# Nanobody replacements against AcpP

The target was the putative acyl carrier protein AcpP from Magnetospira sp.

Target sequence: MSQETMETEVRHLLAAIIDTDAAALTPEAAINSFPGWDSFAHMNIMMMLNETFQVPIDETTIIRCTSLSGILEMLKT

Starting nanobody, numbered sequentially along the chain: QVQLVESGGGSVQAGGSLRLSCAASGYTSNIFAMGWFRQAPGKEREGVAALIVSVGIPYYADSVKGRFTVSLDNAKNTVYLQMNSLKPEDTALYYCAAKDLSRRGRGAAGRVSYWGQGTQVTVSA

Predicted complex (target, then binder):
Amino acid sequence: MSQETMETEVRHLLAAIIDTDAAALTPEAAINSFPGWDSFAHMNIMMMLNETFQVPIDETTIIRCTSLSGILEMLKT
Amino acid sequence: QVQLVESGGGSVQAGGSLRLSCAASGYTSNIFAMGWFRQAPGKEREGVAALIVSVGIPYYADSVKGRFTVSLDNAKNTVYLQMNSLKPEDTALYYCAAKDLSRRGRGAAGRVSYWGQGTQVTVSA
């Protein structure tokens, strides 16, 4: 489970939820600024992070996981 | 398990305002997002405005930014859509939508958990 393998998996999972190309997801891709990343997409992303990476769903994680860079930082631990 | 009831639709002339309400009832403790979609004849249903309930982060479609405001009364599980400066292209059936965690694994790819029946908004030139 390398960091590079995890990042690749996260990009693919996000791309499927947002309905976008994984290559378009830069580290700055974020809720409300990236096309398709709205409130409903975000809660589906949080459910995916919970199911796949056991990230708890609470106010702290919902806010911390609002960008690709934020998600990847959450998953480093 | 959750029922969504919209109200406030109607007919107005361009430039007018309407306020939609959507009350959620039933097992509402797990609702994490609420908002509004719309569908015009011959078009696909599109997101209009939404909120992440716990943190209040709003979303607006580009076509309604600056004209529409979504808000939530947490105590009543009611989401509102204030629609100002209405245009004929805003004419559509407006649906309340909600997302909960009880449908984990089935709500992927942006799927909504519950839909309201829709309320018609008609804007004449």

All structures and binding effects were computed, not measured, and could be mistaken.

## Mutant 1: I57->K, A98->L

As a result of I57->K and A98->L, predicted affinity decreased relative to the parent (the best design so far, here the starting nanobody). Binder I57 in CDR2 had grazed target I31, N32, S39 and T66, and binder A98 in CDR3 had grazed target F40. The mutant could not be placed reliably, so the effects of the added charge and bulk remained unexplained.

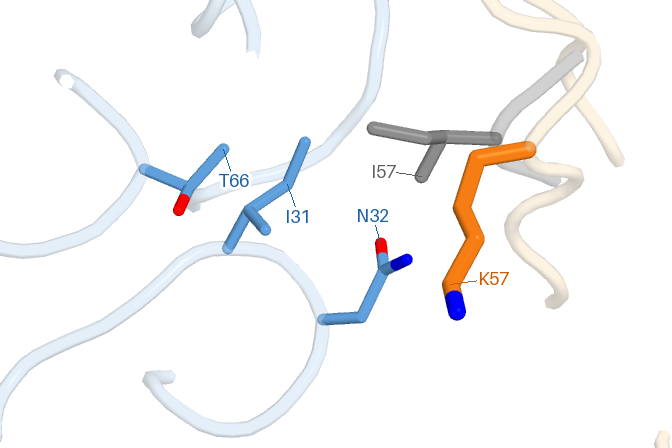
I57->K overlaid on the parent's pose near target I31, N32 and T66, with the old side chain gray, the new one orange and target residues blue. Dashes in these pictures mark polar contacts in a single prediction; the text counts only contacts that most of the models share.

## Mutant 2: F32->L, Y59->N

F32->L with Y59->N appeared beneficial to predicted binding. In CDR1, binder F32 had rested against target M43, and the leucine also reached target M47, an apolar partner that binder L101 gave up. In CDR2, binder Y59 had lain against target N32 and D38. The asparagine stayed against D38 and hydrogen-bonded to N32. Either change could have helped, and both were carried forward.

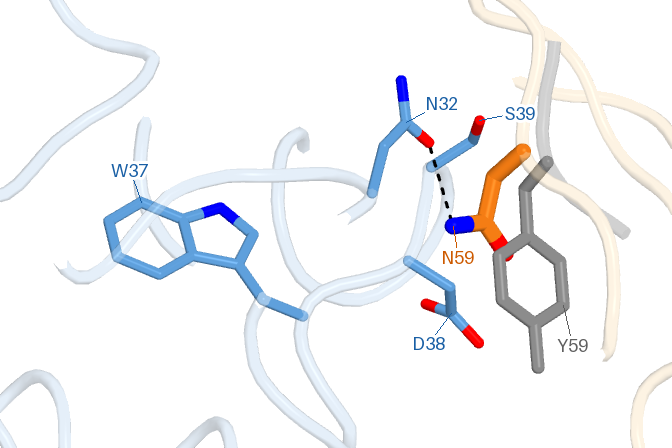
Y59->N beside target N32, W37, D38 and S39.

## Mutant 3: L32->F, R111->G

L32->F with R111->G greatly weakened modelled binding. Binder R111 in CDR3 had formed a salt bridge with target D38, hydrogen-bonded to the target G36 backbone and covered target F40 and A41. Glycine, lacking a side chain, only brushed target N44. Binder F32 kept target M43 but exchanged M47 for H42 and I62. Losing the arginine's contacts was a plausible cause, though it was not tested alone.

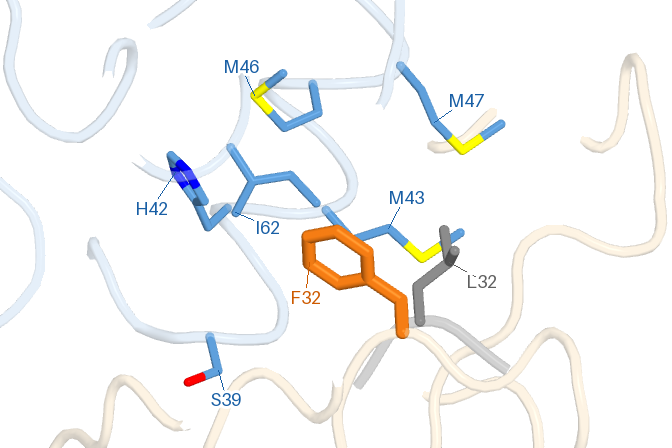
L32->F among target H42, M43, M46, M47 and I62.

## Mutant 4: I57->T, N59->Y

With I57->T and N59->Y, computed affinity fell. Binder Y59 still met target N32 and D38 but lacked the asparagine's hydrogen bond. Binder I57 had skimmed target I31, N32, S39, I63 and T66, whereas the shorter threonine found no lasting partner. Binder V55 also left target E59, so the CDR2 contact may have thinned overall.

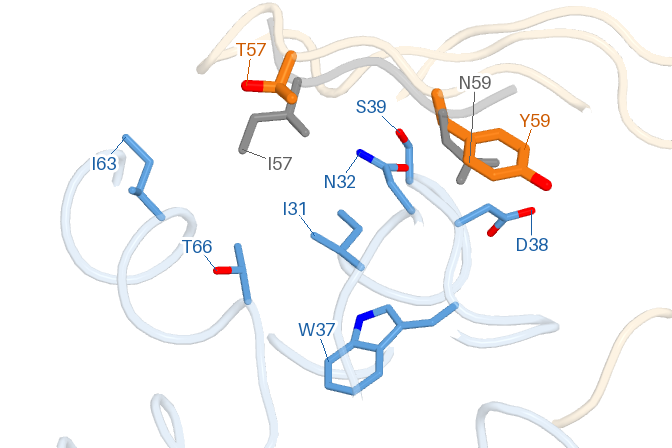
N59->Y and I57->T near target I31, N32, D38, S39 and I63.

## Mutant 5: I57->T, N59->Y, R103->S

I57->T, N59->Y and R103->S together appeared detrimental to predicted binding. The hydrogen bond from binder position 59 to target N32 was again lost, and binder T57 only grazed target N32 and S39. In CDR3, binder S103 sat as loosely by target N44 and M47 as the arginine had. Binder L101 gained target M47 and binder R106 gained target A16, but these additions evidently did not compensate.

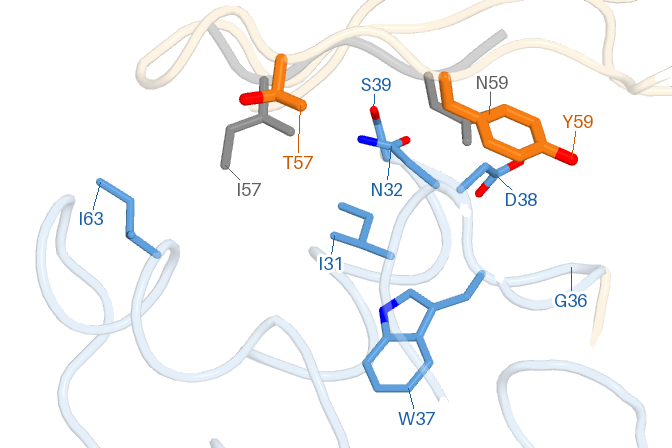
N59->Y and I57->T near target N32, W37, D38 and S39.

## Mutant 6: G35->F, I52->S, N59->T

G35->F, I52->S and N59->T sharply weakened predicted binding, and no dependable complex emerged. Binder I52 in CDR2 had nestled against target S39, H42, M43 and I62, a partly hydrophobic surface that a small, polar serine would cover poorly. A ring at binder G35 might have crowded nearby target F40, and binder N59's hydrogen bond to target N32 was also at stake. These possibilities could not be separated.

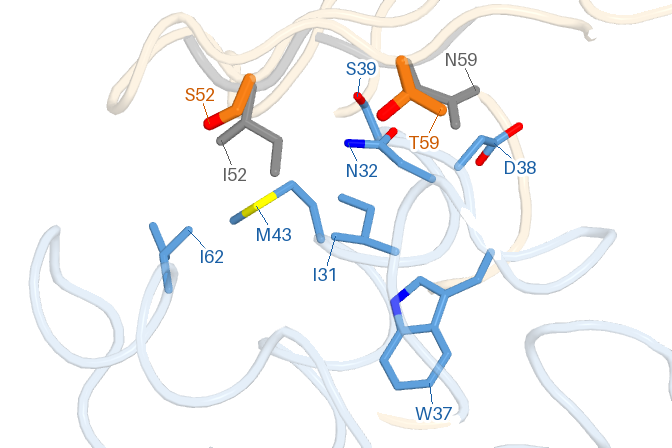
I52->S and N59->T overlaid on the parent's pose near target N32, D38, S39, M43 and I62.

## Mutant 7: I57->T, A108->S

As a result of I57->T and A108->S, modelled affinity dropped. Of the isoleucine's light contacts, binder T57 retained only target S39, and binder V55 again left target E59. In CDR3, binder A108 had brushed target D19, and the serine brushed I17 as well. Neither new hydroxyl found a hydrogen bond to the target, which may have left the lost contact unrepaid.

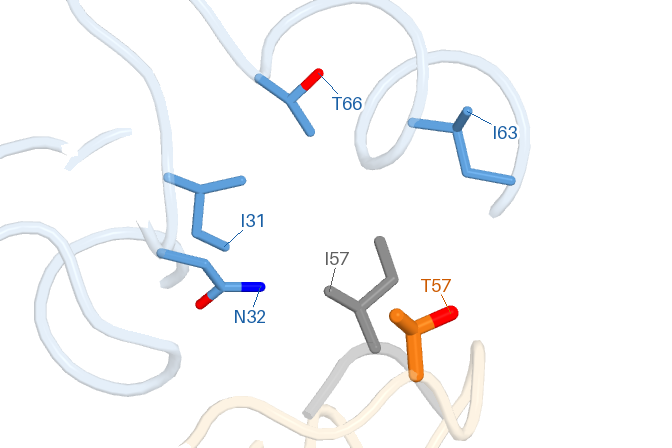
I57->T near target I31, N32, I63 and T66.

## Mutant 8: L32->F, G105->V

L32->F with G105->V appeared unfavorable for predicted binding. Binder F32 held target M43 but lost M47, while binder L101 picked up target M47 and I57. In CDR3, binder G105 had made a backbone hydrogen bond to target N44, and valine merely leaned against that residue. A branched side chain restricts backbone angles, which might have cost the bond.

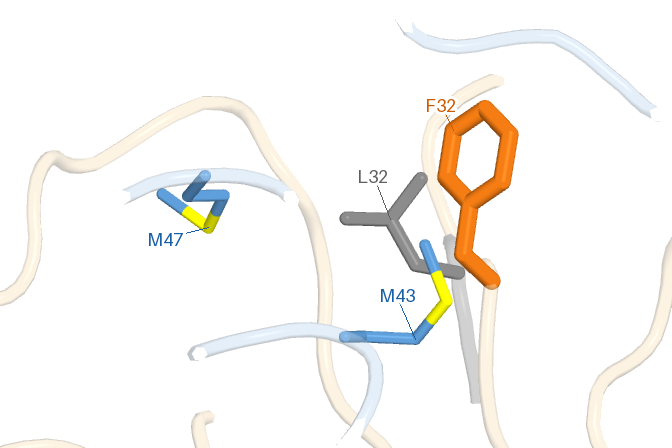
L32->F beside target M43 and M47.

## Mutant 9: K99->W, D100->E

K99->W with D100->E severely weakened computed binding, leaving no trustworthy pose. Binder K99 in CDR3 had lain along target F40 and hydrogen-bonded to target N44, a dual role suited to lysine's apolar stem and charged tip. Rigid, bulky tryptophan probably could not copy it. Binder D100 had only skimmed target M47, but its replacement could also have contributed.

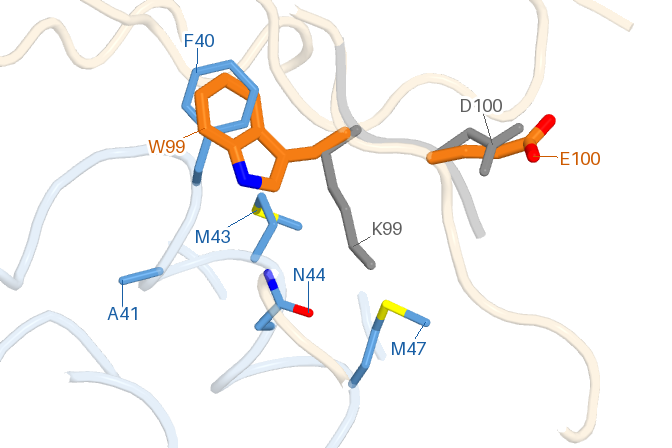
K99->W and D100->E overlaid on the parent's pose near target F40, M43, N44 and M47.

## Mutant 10: N30->S, N59->Y, R103->S

With N30->S, N59->Y and R103->S, predicted affinity increased, and this mutant became the parent. Binder Y59 traded the hydrogen bond to target N32 for broader contact across target N32, W37 and D38. Binder S103 remained peripheral. Binder K99, L101 and R106 gained target M43, M47 and A16, respectively, although binder G105 lost its bond to target N44.

Mutant 5 had shared two of these replacements, so keeping binder I57 or adding N30->S presumably mattered. Binder position 30 in CDR1 had no persistent target contact before or after, and the contacts did not settle the question.

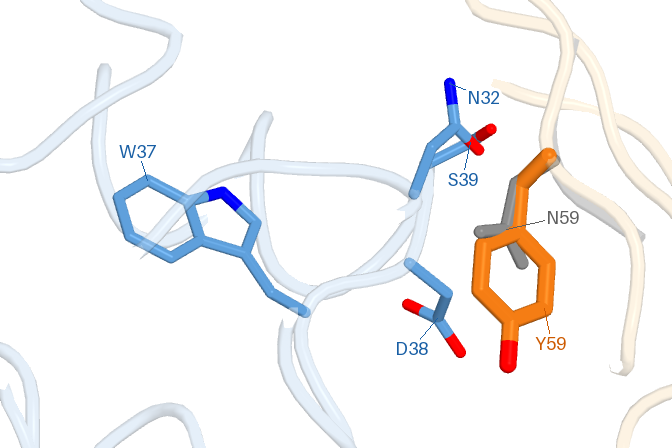
N59->Y beside target N32, W37, D38 and S39.

## Mutant 11: L32->F, I57->T

L32->F with I57->T appeared beneficial to modelled binding, and both were kept. The nanobody shifted on the target. Binder L32 had been touching only target M43, whereas the phenylalanine spanned target M43, M47 and I57, a hydrophobic patch suited to a broad ring. Binder T57 replaced the isoleucine's glancing contacts with a hydrogen bond to target E59, whose carboxylate is a good partner for a hydroxyl. Binder A33 moved from target S39 and F40 to M43, and binder I52 reached target M46.

Both replacements had previously appeared in mutants predicted to bind less well. Their value therefore seemed to depend on the surrounding sequence and the new pose.

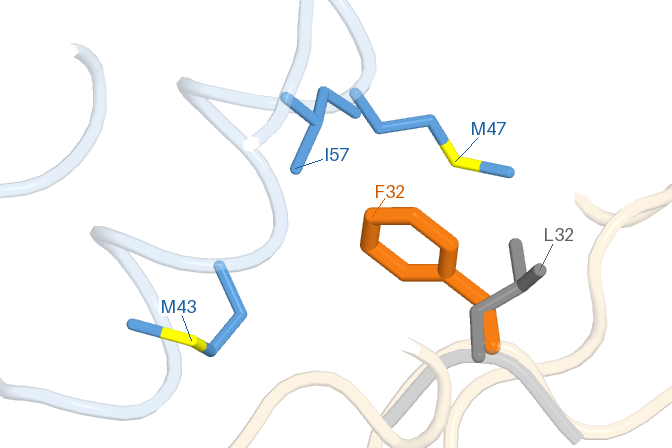
L32->F near target M43, M47 and I57, with the old binder overlaid on the new pose.

## Mutant 12: T57->I, R111->I

T57->I with R111->I greatly weakened predicted binding, and the complex could not be modelled with confidence. In the parent, binder R111 had lain against target I17, A41 and N44, bonding to the I17 backbone and, through its own backbone, to N44. Isoleucine could supply neither that side-chain hydrogen bond nor binder T57's bond to target E59, so the combined loss was a possible cause.

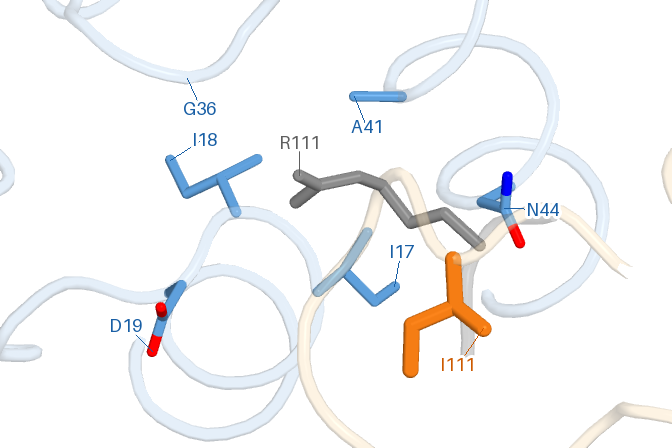
R111->I overlaid on the parent's pose near target I17, I18, A41 and N44.

## Mutant 13: Y59->T, R106->K, R111->N

As a result of Y59->T, R106->K and R111->N, computed affinity fell steeply. The pose moved, and binder F32 lost target M47 and I57. Binder Y59 had covered target M43 and I62, whereas the threonine lay by target I31, N32 and D38 and hydrogen-bonded to S39. Binder K106 lost the arginine's contact with target A16, and binder N111 bonded to target N44 but no longer reached I17. The new polar contacts apparently could not replace the hydrophobic coverage.

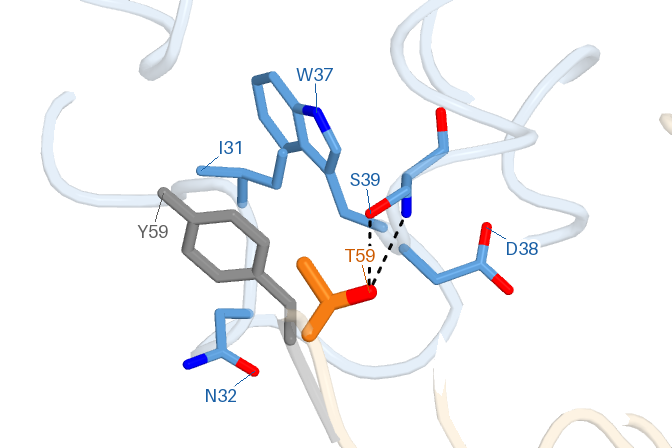
Y59->T near target I31, N32, D38 and S39, with the old binder overlaid on the new pose.

## Mutant 14: Y59->L, R111->F

Y59->L with R111->F appeared largely inconsequential for predicted binding, and the parent was retained. Binder L59 kept target M43 and I62 and added I31 and H42. Binder F111 preserved only the backbone hydrogen bond to target N44. Binder T57 lost its bond to target E59, and the backbone bonding to target S39 passed from binder positions 59 and 60 to A50. Neither the arginine nor the threonine's bond was therefore indispensable, perhaps because the leucine's extra packing offset the losses.

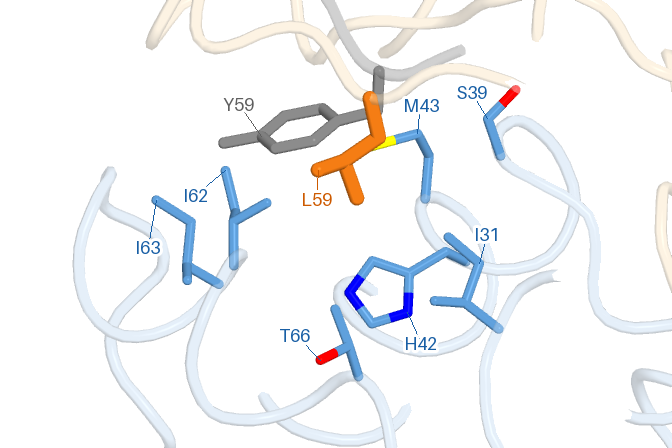
Y59->L among target I31, H42, M43 and I62.

## Mutant 15: G35->A, A50->V

G35->A with A50->V strongly weakened modelled binding, and no credible pose was found. Binder A50 in CDR2 had fitted against target S39 and F40, with binder G35 just reaching F40. These small residues probably left room for the target's ring, which even modest enlargement could obstruct.

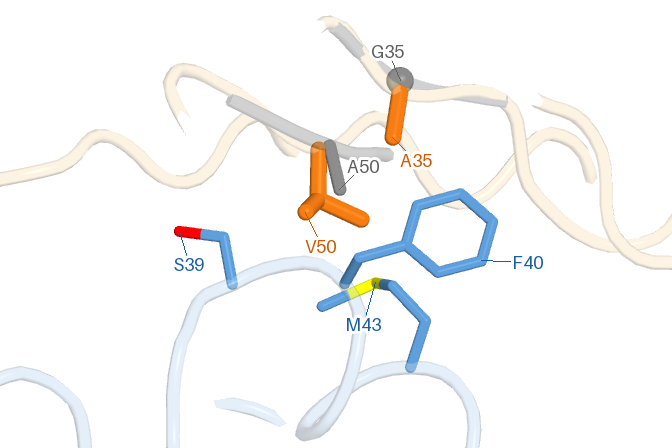
A50->V and G35->A overlaid on the parent's pose near target S39, F40 and M43.

## Mutant 16: A50->V, R106->A

With A50->V and R106->A, predicted affinity decreased greatly, again without a reliable pose. Alanine shortened the binder side chain that had rested on target A16, while valine added bulk beside target S39 and F40. A second large loss with A50->V supported the crowding explanation, although that replacement was never isolated.

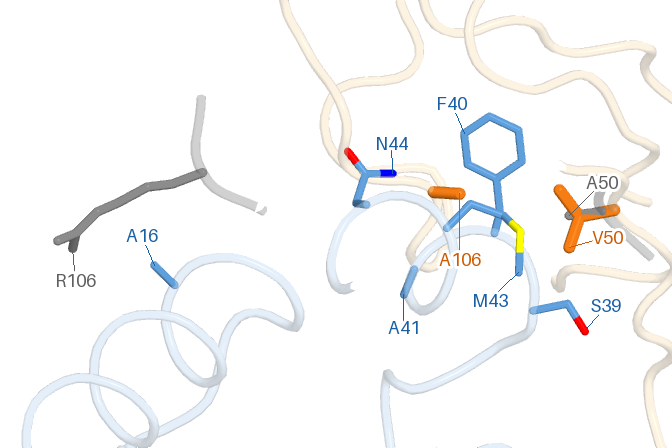
A50->V and R106->A overlaid on the parent's pose near target A16, S39 and F40.

## What the predictions favored

Mutant 11 was the best design, with a confidently modelled interface and far better predicted binding than the start. Its net replacements were N30->S, I57->T and R103->S.

Final sequence: QVQLVESGGGSVQAGGSLRLSCAASGYTSSIFAMGWFRQAPGKEREGVAALIVSVGTPYYADSVKGRFTVSLDNAKNTVYLQMNSLKPEDTALYYCAAKDLSSRGRGAAGRVSYWGQGTQVTVSA

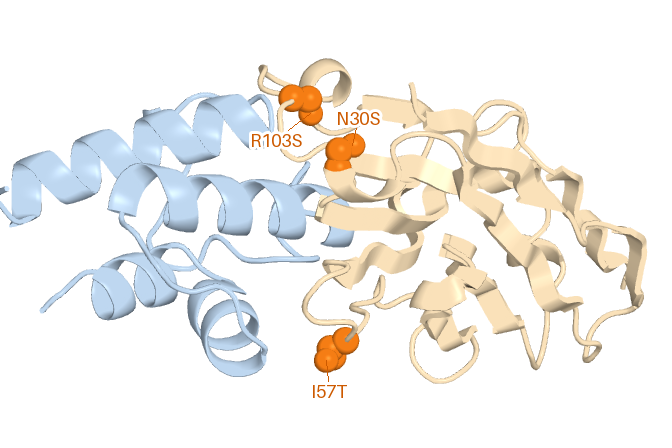
The final complex, with the target pale blue, the binder pale orange and side chains that differ from the start shown as orange spheres.

The predictions favored enclosing target F40 with binder F37, A50, A97, V112 and the stem of K99, while keeping binder positions 35 and 50 small. The helical and loop surface formed by target M43, M46, M47, I57 and I62 suited hydrophobic side chains: binder F32, A33, I52, V55 and, in the final pose, tyrosine or leucine at 59.

Polar contacts surrounded this core. Binder T57 bonded to target E59, K99 to target N44 and R104 to target E51, while the backbone of binder Y59 and Y60 engaged target S39. Binder R106, G107 and R111 held target A16 and I17. At binder position 111, arginine was favored, and phenylalanine was tolerated alongside L59.

The predictions argued against bulk near target F40, tryptophan at binder 99, serine at binder 52, threonine at binder 59, and glycine, isoleucine or asparagine at binder 111. Every mutant carried several replacements, so these preferences remained inferences from combinations.